# Replacements in an antibody Fv against an XRE family transcriptional regulator

The target is a bacterial XRE family transcriptional regulator: MQRFGEKLHALRTMHNMTLKELANHFGFSAHSYIIALESGQKLPSVEFVVGIARLFDVTTDQLLKDELDLELQLENSREQ

The starting Fv, numbered sequentially along each chain: VH: EVQLQQSGAELVKPGASVKLSCTASGFTLRYYVIHWVKQRPEQGLEWIGRIAVVLGGTKYDPKFQGKATITADTSSNSAYLQLSSLTSEDTAVYYCSRFYGNLPAYYWGQGTLVTVSA VL: DIQMTQSPSSLSASLGGKVTITCKASQDIYNVLAWYQHKPGKGPRLLIHYASRLAPGIPSRFSGSGSGRDYSFSISNLEPEDIATYYCLQDYDDITFGGGTKLEIK

The two are predicted to dock like this:
Amino acid sequence: MQRFGEKLHALRTMHNMTLKELANHFGFSAHSYIIALESGQKLPSVEFVVGIARLFDVTTDQLLKDELDLELQLENSREQ
Amino acid sequence: EVQLQQSGAELVKPGASVKLSCTASGFTLRYYVIHWVKQRPEQGLEWIGRIAVVLGGTKYDPKFQGKATITADTSSNSAYLQLSSLTSEDTAVYYCSRFYGNLPAYYWGQGTLVTVSA
Amino acid sequence: DIQMTQSPSSLSASLGGKVTITCKASQDIYNVLAWYQHKPGKGPRLLIHYASRLAPGIPSRFSGSGSGRDYSFSISNLEPEDIATYYCLQDYDDITFGGGTKLEIK
């Protein structure tokens, strides 16, 4: 799950969201946490992973398995 | 190999419109965000806007509202920048980019020069 | 949107010297600030991200610091290849660039 921050950034920007908008979605205390996640300084809690998976309609495996590319994950999701 | 290939230089008259193209290879445009950036010879870089094809549509810097229109065509794997009501202020090099601002994984097109001349 | 005020607009310095460029944001950007190098005919090159983190392959003579609204970027041991225009950019909200700093070496 070393690529979680990269994948979070990609999903957020695909959904036309800024860091400010995503942080506001999760509340005031989320600013530093989300930035630390996208920068790779922190790994996410299980709760946050589930929350992101639900928000962006992807699986937790798509977020956590470094061998899966987000491009292929999104394409496969849409075809199912 | 990820590449962004931009259309050739344009010489256009004031008041006209121009449409610039940016074709992606090595990745599917549909799943990415493409940014457009303006660079004038004696000026800095200006962000024009972005397109997030899957869900988000477009967003523009307020300075380019009504001037710029960003579109994409997934069948040709291309993004476009249309500039309307051209003036000398629009003479610039225009870049398309798959860049993430603050992340190192980015690619830029080679730039397209637009010259607006009477 | 978030305005980035970059200064100075131009610099002239000697080889082997050090220069410092500043950017001030119109609001807190939580260190979501990058420094880019731009040479004519090429796309911008990322030097520093998250205010202080060197991008891969970038020499340690480039450095960045700051927090909140106030950010600094420095180049030490200036080399001829450092002749370029330098930009800060914030990516906390919709992307905005600083006005740029043109570096000349005498």

All structures and outcomes here are computed predictions, and none has been confirmed by experiment.

## VH A52G

Does VH A52G give better predicted affinity than the template, the best design so far? No, poorer, so the starting design remains the template. Ala52 in CDR-H2 rests against target Met14, whereas glycine makes no lasting contact. The methyl group probably supplies useful nonpolar packing.

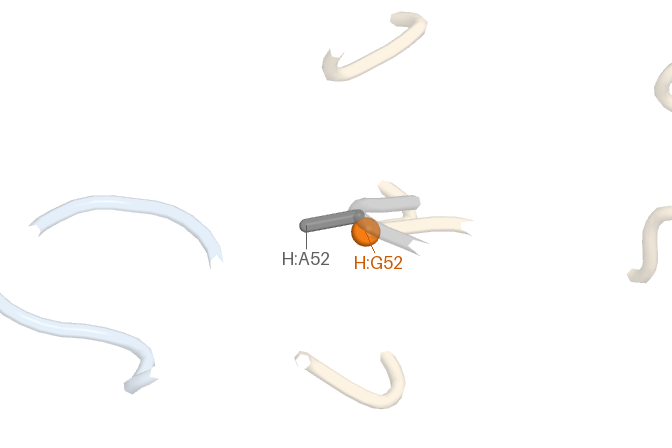
VH A52G, with the old binder overlaid on the new pose; close-ups show old side chains gray, new ones orange and target residues blue, though none is near enough here. Dashes in these pictures mark polar contacts in a single prediction; only those that persist from model to model count as bonds in the text.

## VH Y31F, Y32R, V33I and L55I

Do VH Y31F, Y32R, V33I and L55I make a stronger or weaker candidate? Far weaker, the prediction suggests, and they are dropped. In the template, CDR-H1 Tyr31 meets target Glu71 and Glu75, Val33 meets target Thr13, and CDR-H2 Leu55 meets target His15; Tyr32 has no stable partner. The candidate cannot be placed reliably, and no single replacement can be blamed.

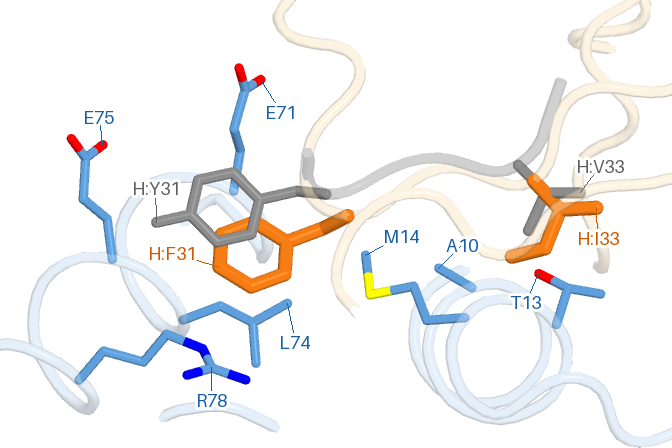
VH Y31F and V33I, overlaid on the earlier pose, near target Thr13, Met14, Glu71 and Glu75.

## VH V54G

What binding outcome is expected from VH V54G? Likely comparable to the template, which stays. Val54 in CDR-H2 has no consistent contact to lose. Glycine forms a backbone hydrogen bond to target Arg78, and VH Arg50 settles against target Asn16, without evident benefit.

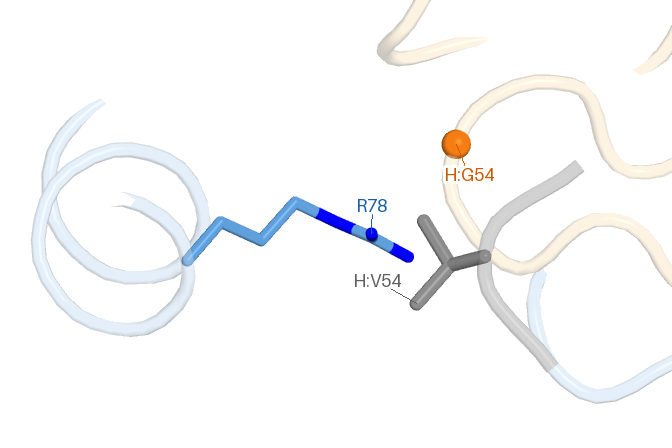
VH V54G beside target Arg78.

## VH V33I

Is VH V33I alone a tighter or looser binder than the template? Much looser in the prediction, so valine stays. Both side chains lie against target Thr13, while VH Tyr31 trades target Glu75 for Met14. These shifts hardly explain so large a loss, but isoleucine's extra carbon may crowd a snug spot.

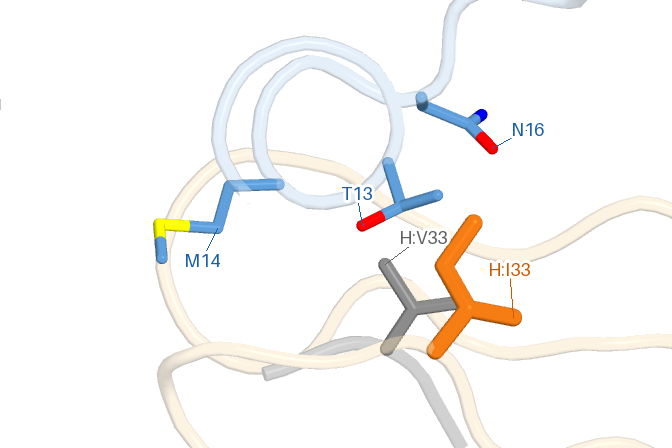
VH V33I with target Thr13, Met14 and Asn16.

## VH Y100Q

What does VH Y100Q do to predicted binding? It leaves it essentially unchanged and is not adopted. Glutamine gives up the contact between CDR-H3 Tyr100 and target His9, but neighbouring VH Phe99 takes it over, perhaps compensating. VH Tyr31 also leaves target Glu71 and Glu75.

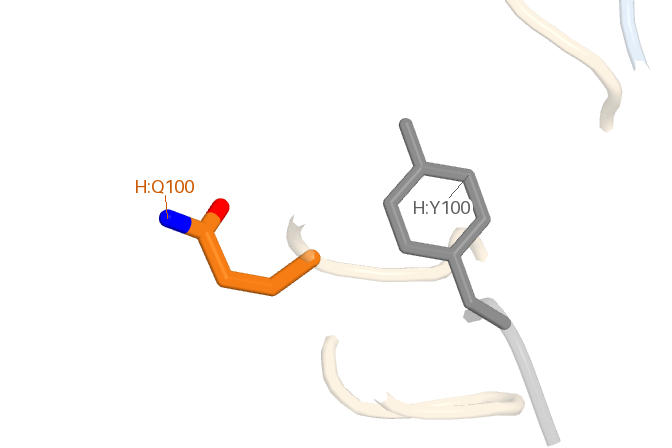
VH Y100Q, with the old binder overlaid on the new pose and no target residue near enough to draw.

## VL Y92G

Is the Fv predicted to bind better with VL Y92G? No, far worse, and tyrosine stays. Tyr92 in CDR-L3 forms backbone-to-backbone hydrogen bonds with target Leu19 and Lys20, nestles among those residues, His31 and Ile35, and hydrogen-bonds to His31. With glycine the pose shifts, and this position has only a backbone bond to target Arg12. The ring appears to anchor the loop.

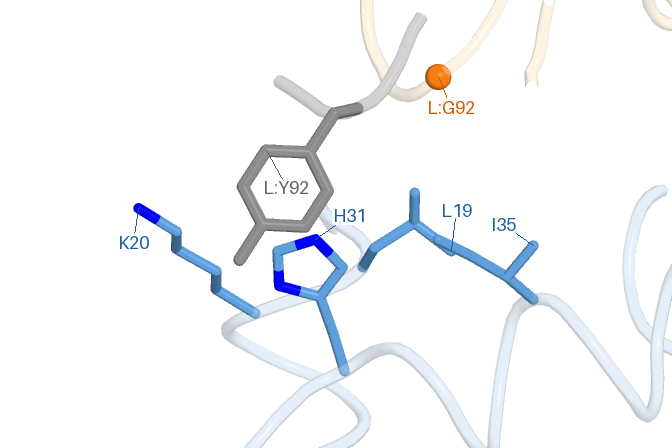
VL Y92G with target Leu19, Lys20, His31 and Ile35.

## VH R30D and R50N, VL Y92Q and D93H

Do VH R30D and R50N with VL Y92Q and D93H improve computed affinity? No, it is far poorer, and the template stands. VH Arg30 has no regular partner, but VH Arg50 hydrogen-bonds to target Asn16, and VL Asp93 bonds to target Thr18 and touches Lys20. The VL Tyr92 ring goes too. No dependable pose emerges, and the effects cannot be separated.

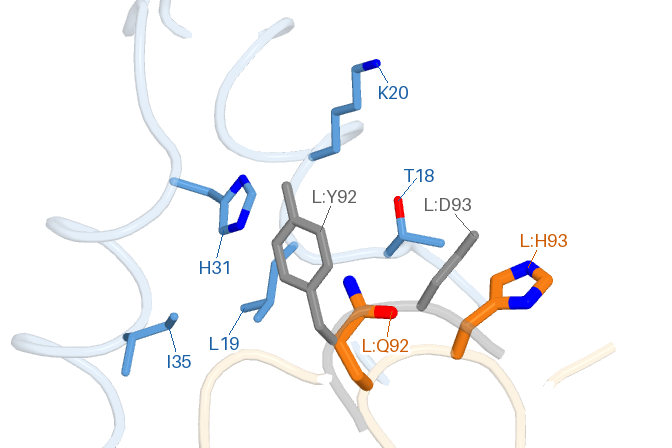
VL Y92Q and D93H near target Thr18, Leu19, Lys20, His31 and Ile35.

## VL Y92H

Would VL Y92H be a stronger or weaker candidate for binding? Much weaker, by prediction, so it is set aside. The model finds no convincing placement. Histidine is aromatic, but smaller and more polar than tyrosine, and may fill the space by target Leu19 and Ile35 poorly.

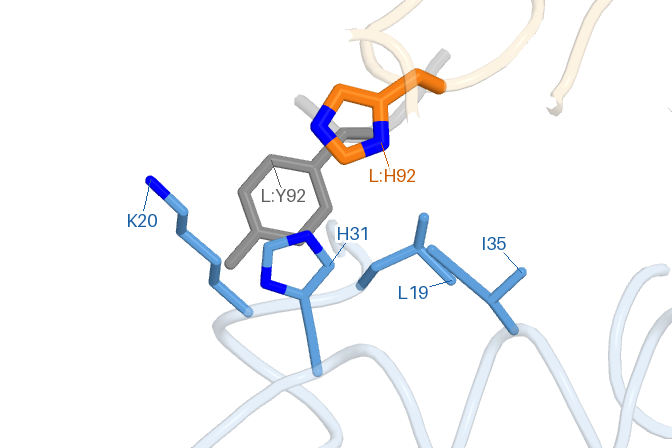
VL Y92H with target Leu19, Lys20, His31 and Ile35.

## VL D93P

How is VL D93P expected to affect binding? It likely impairs it severely, and aspartate stays. Proline cannot reproduce the side-chain hydrogen bond to target Thr18 or offer a negative charge near target Lys20. It may also distort CDR-L3, though the pose is too uncertain to tell.

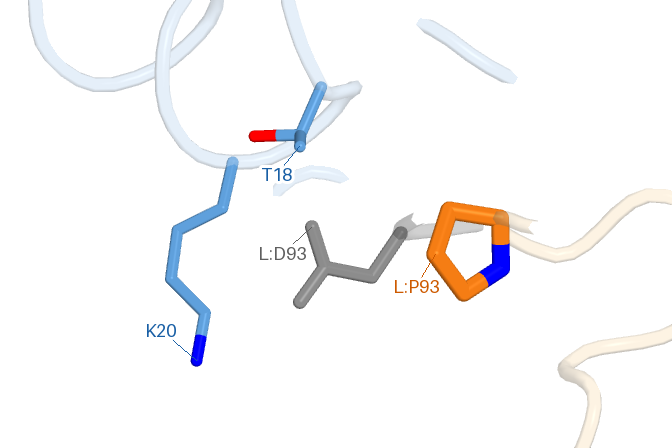
VL D93P beside target Thr18 and Lys20.

## VL Y92N

Is VL Y92N modelled as a tighter or looser binder? Far looser, leaving the template unchanged. Asparagine can form hydrogen bonds, yet yields no trustworthy pose. Like glycine and histidine, it lacks tyrosine's broad ring, which suggests that the target patch around Leu19 and Ile35 needs covering.

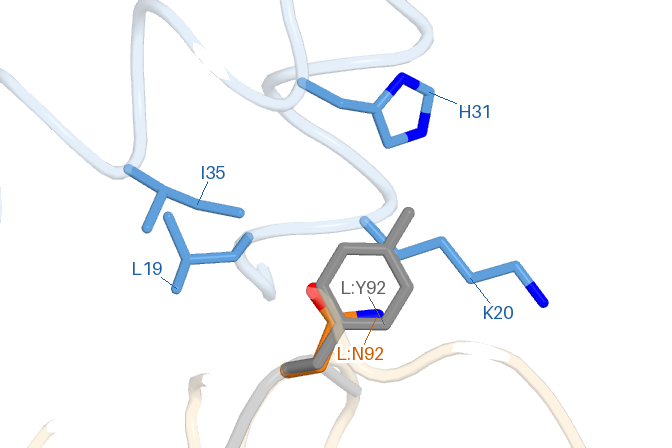
VL Y92N, overlaid on the earlier pose, with target Leu19, Lys20, His31 and Ile35.

## VL D93Y

What does VL D93Y do to modelled binding? It greatly impairs it and is discarded. No reliable pose is found. Since both tyrosine and proline fare badly, the likelier shared cause is the loss of a small acidic group suited to target Thr18 and Lys20.

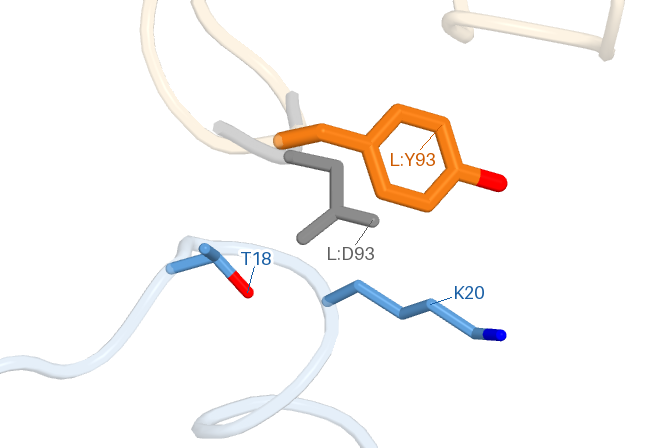
VL D93Y beside target Thr18 and Lys20.

## VL Y30H

Is binding predicted to be better with VL Y30H? No, worse, so tyrosine remains. In CDR-L1, both rings lean on target His31 and Ile35, so the contacts alone do not explain the drop. The larger tyrosine may cover the nonpolar isoleucine better.

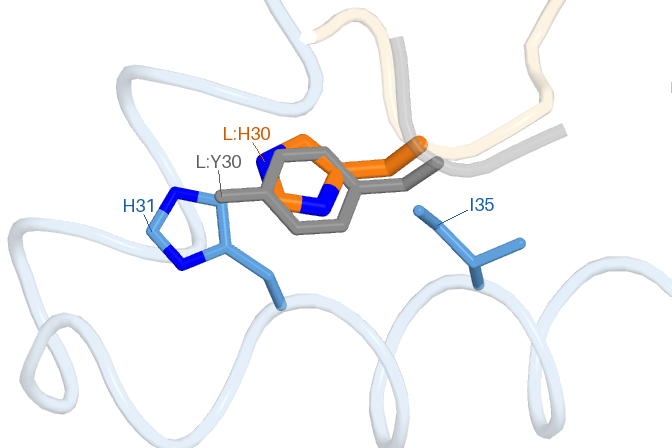
VL Y30H with target His31 and Ile35.

## VL D94L

Does VL D94L give better predicted affinity than the template? Yes, better, and this candidate becomes the template. Either residue at this CDR-L3 position only grazes target Thr18. The gains lie in CDR-H2: VH Val54 meets target Met14, while the VH Thr58 backbone and VH Lys59 hydrogen-bond to target Asn16. Removing the charge may help indirectly, by letting that loop settle.

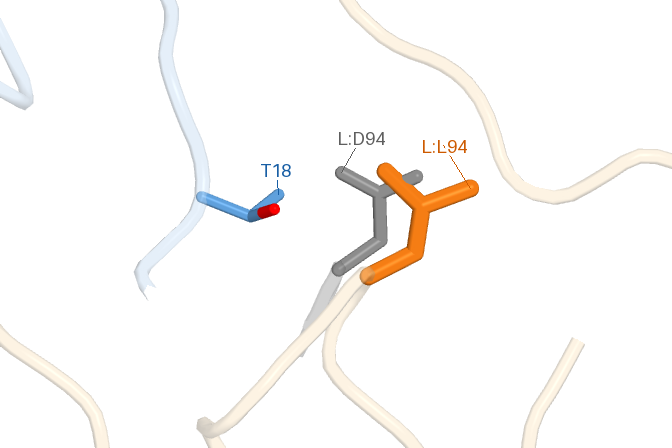
VL D94L beside target Thr18.

## VH F99D

Would VH F99D make a stronger or weaker candidate? Stronger, the model suggests, and it joins VL D94L in the template. Phe99 in CDR-H3 has no persistent contact, whereas aspartate hydrogen-bonds to target His9. VH Asn102 replaces VH Leu103 against His9 and bonds to the backbone of target Glu38. These polar gains seem to outweigh the losses, which include the bond from VL Gln27 to target Lys20.

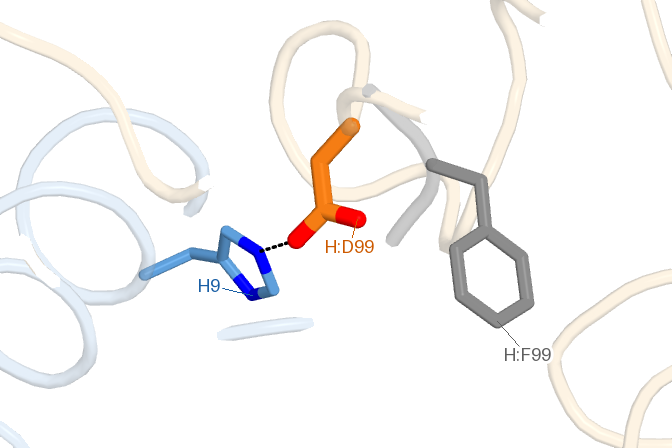
VH F99D beside target His9.

## VH T58A and G101V, VL Y30T and D93S

What binding outcome is expected from VH T58A and G101V with VL Y30T and D93S? Likely much impaired, so none is kept. VH Val101 gains contacts with target Glu6 and His9, but VH Ala58 loses the backbone bond to target Asn16. VL Thr30 keeps target Ile35 without His31, and VL Ser93 touches target Lys20 without bonding to Thr18. The VL losses echo earlier candidates, though no replacement is isolated here.

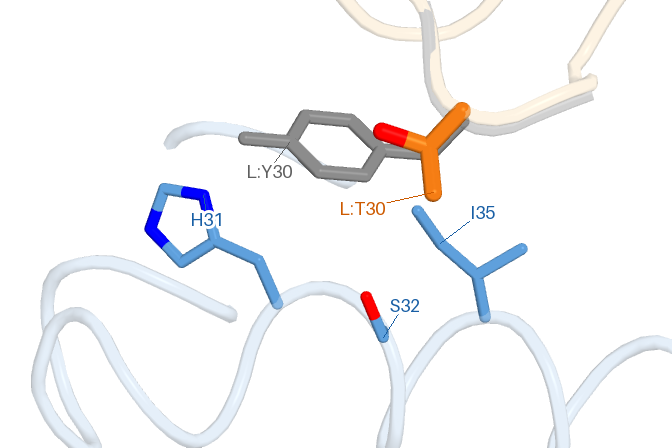
VL Y30T with target His31, Ser32 and Ile35.

## VH V33A, V53T, V54G and G57E

Do VH V33A, V53T, V54G and G57E give a tighter or looser binder? Tighter, as computed, and all four enter the template. Ala33 only brushes target Thr13, position 53 still has no steady partner, and Gly54 releases target Met14. Glu57 lies against target Asn16, which glycine scarcely reached.

VH Tyr31 gains Met14 as VH Ala52 leaves it, and VH Arg30 meets target Arg78 despite their like charges. A smaller residue 33 fits the crowding inferred from V33I, but credit belongs to the set.

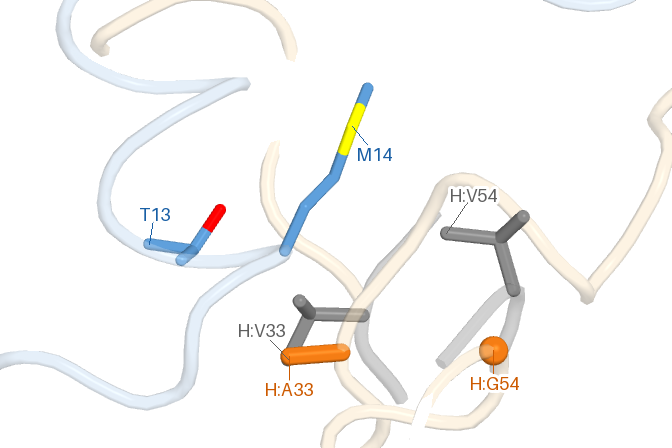
VH V33A and V54G with target Thr13 and Met14.

## VH Y32W and E57G, VL D93P and L94F

What do VH Y32W and E57G with VL D93P and L94F do to predicted binding? They impair it sharply, and the template stays. VH Trp32 touches target Ala10 and Glu71 but loses tyrosine's hydrogen bond to Glu71. VH Gly57 swaps packing for a backbone bond to target Asn16. VL Pro93 and Phe94 both contact target Thr18, but aspartate's bond to it and salt bridge with target Lys20 vanish. D93P, harmful alone earlier, is a plausible contributor.

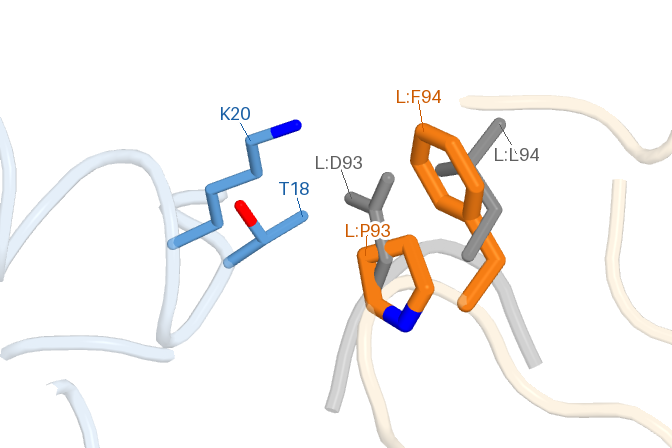
VL D93P and L94F with target Thr18 and Lys20.

## VH A52Y

Is the Fv expected to bind better with VH A52Y? No, much worse, so alanine stays. Ala52 now sits against target Asn16. Tyrosine reaches target Thr13 and Met14 instead, while VH Tyr31 loses target Met14 and Leu74, and VH Arg30 loses target Arg78. The ring seems to displace CDR-H1. With glycine also worse, this position appears to suit a small side chain.

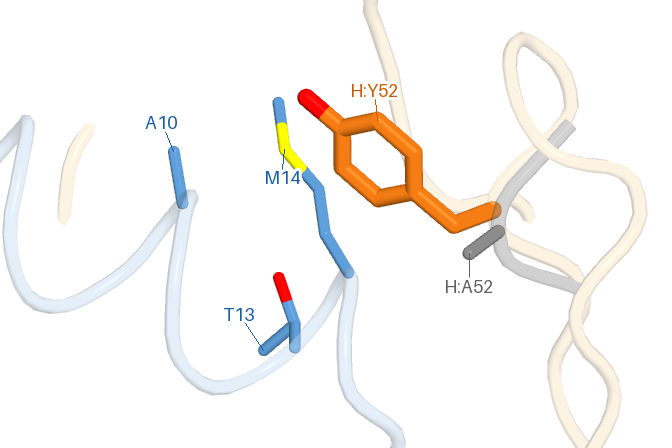
VH A52Y, with the old binder overlaid on the new pose, near target Ala10, Thr13 and Met14.

## The final design and the target's preferences

The best design overall carries VL D94L and VH V33A, V53T, V54G, G57E and F99D. It has a confidently modelled interface and is predicted to bind far better than the start.

Its sequence is: VH: EVQLQQSGAELVKPGASVKLSCTASGFTLRYYAIHWVKQRPEQGLEWIGRIATGLGETKYDPKFQGKATITADTSSNSAYLQLSSLTSEDTAVYYCSRDYGNLPAYYWGQGTLVTVSA VL: DIQMTQSPSSLSASLGGKVTITCKASQDIYNVLAWYQHKPGKGPRLLIHYASRLAPGIPSRFSGSGSGRDYSFSISNLEPEDIATYYCLQDYDLITFGGGTKLEIK

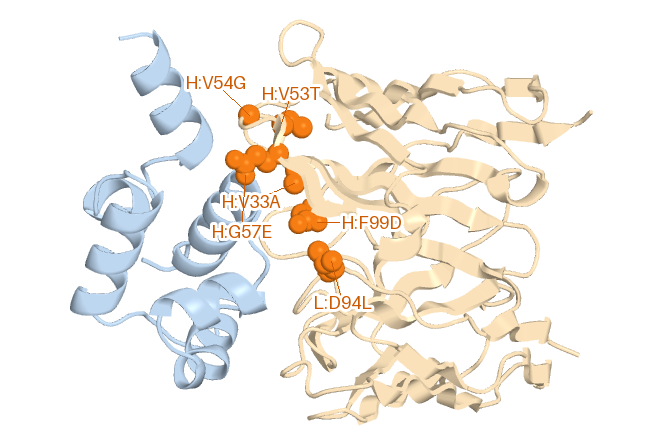
The final complex, with the target pale blue, the binder pale orange and the replaced side chains as orange spheres.

In VL, the predictions favor tyrosines at 92 and 30 over the target patch around His31 and Ile35, with Tyr92 also pairing with the backbone of target Leu19 and Lys20. They favor aspartate at 93, facing target Thr18 and Lys20, and leucine over aspartate at 94.

In VH, they favor aspartate at 99 as a hydrogen-bond partner for target His9, alanine at 52 and a compact residue at 33. The final model also surrounds target Asn16 with Arg50, Glu57, Thr58 and Lys59, and sets Tyr31 and Tyr32 against the target helix bearing Glu71 and Glu75, although these roles are not tested singly. VH 54 and 100 appear more tolerant.

The predictions argue against shrinking either VL tyrosine, removing the acid at VL 93, stripping VH 52 to glycine, or adding bulk at VH 33 or 52 near target Thr13 and Met14.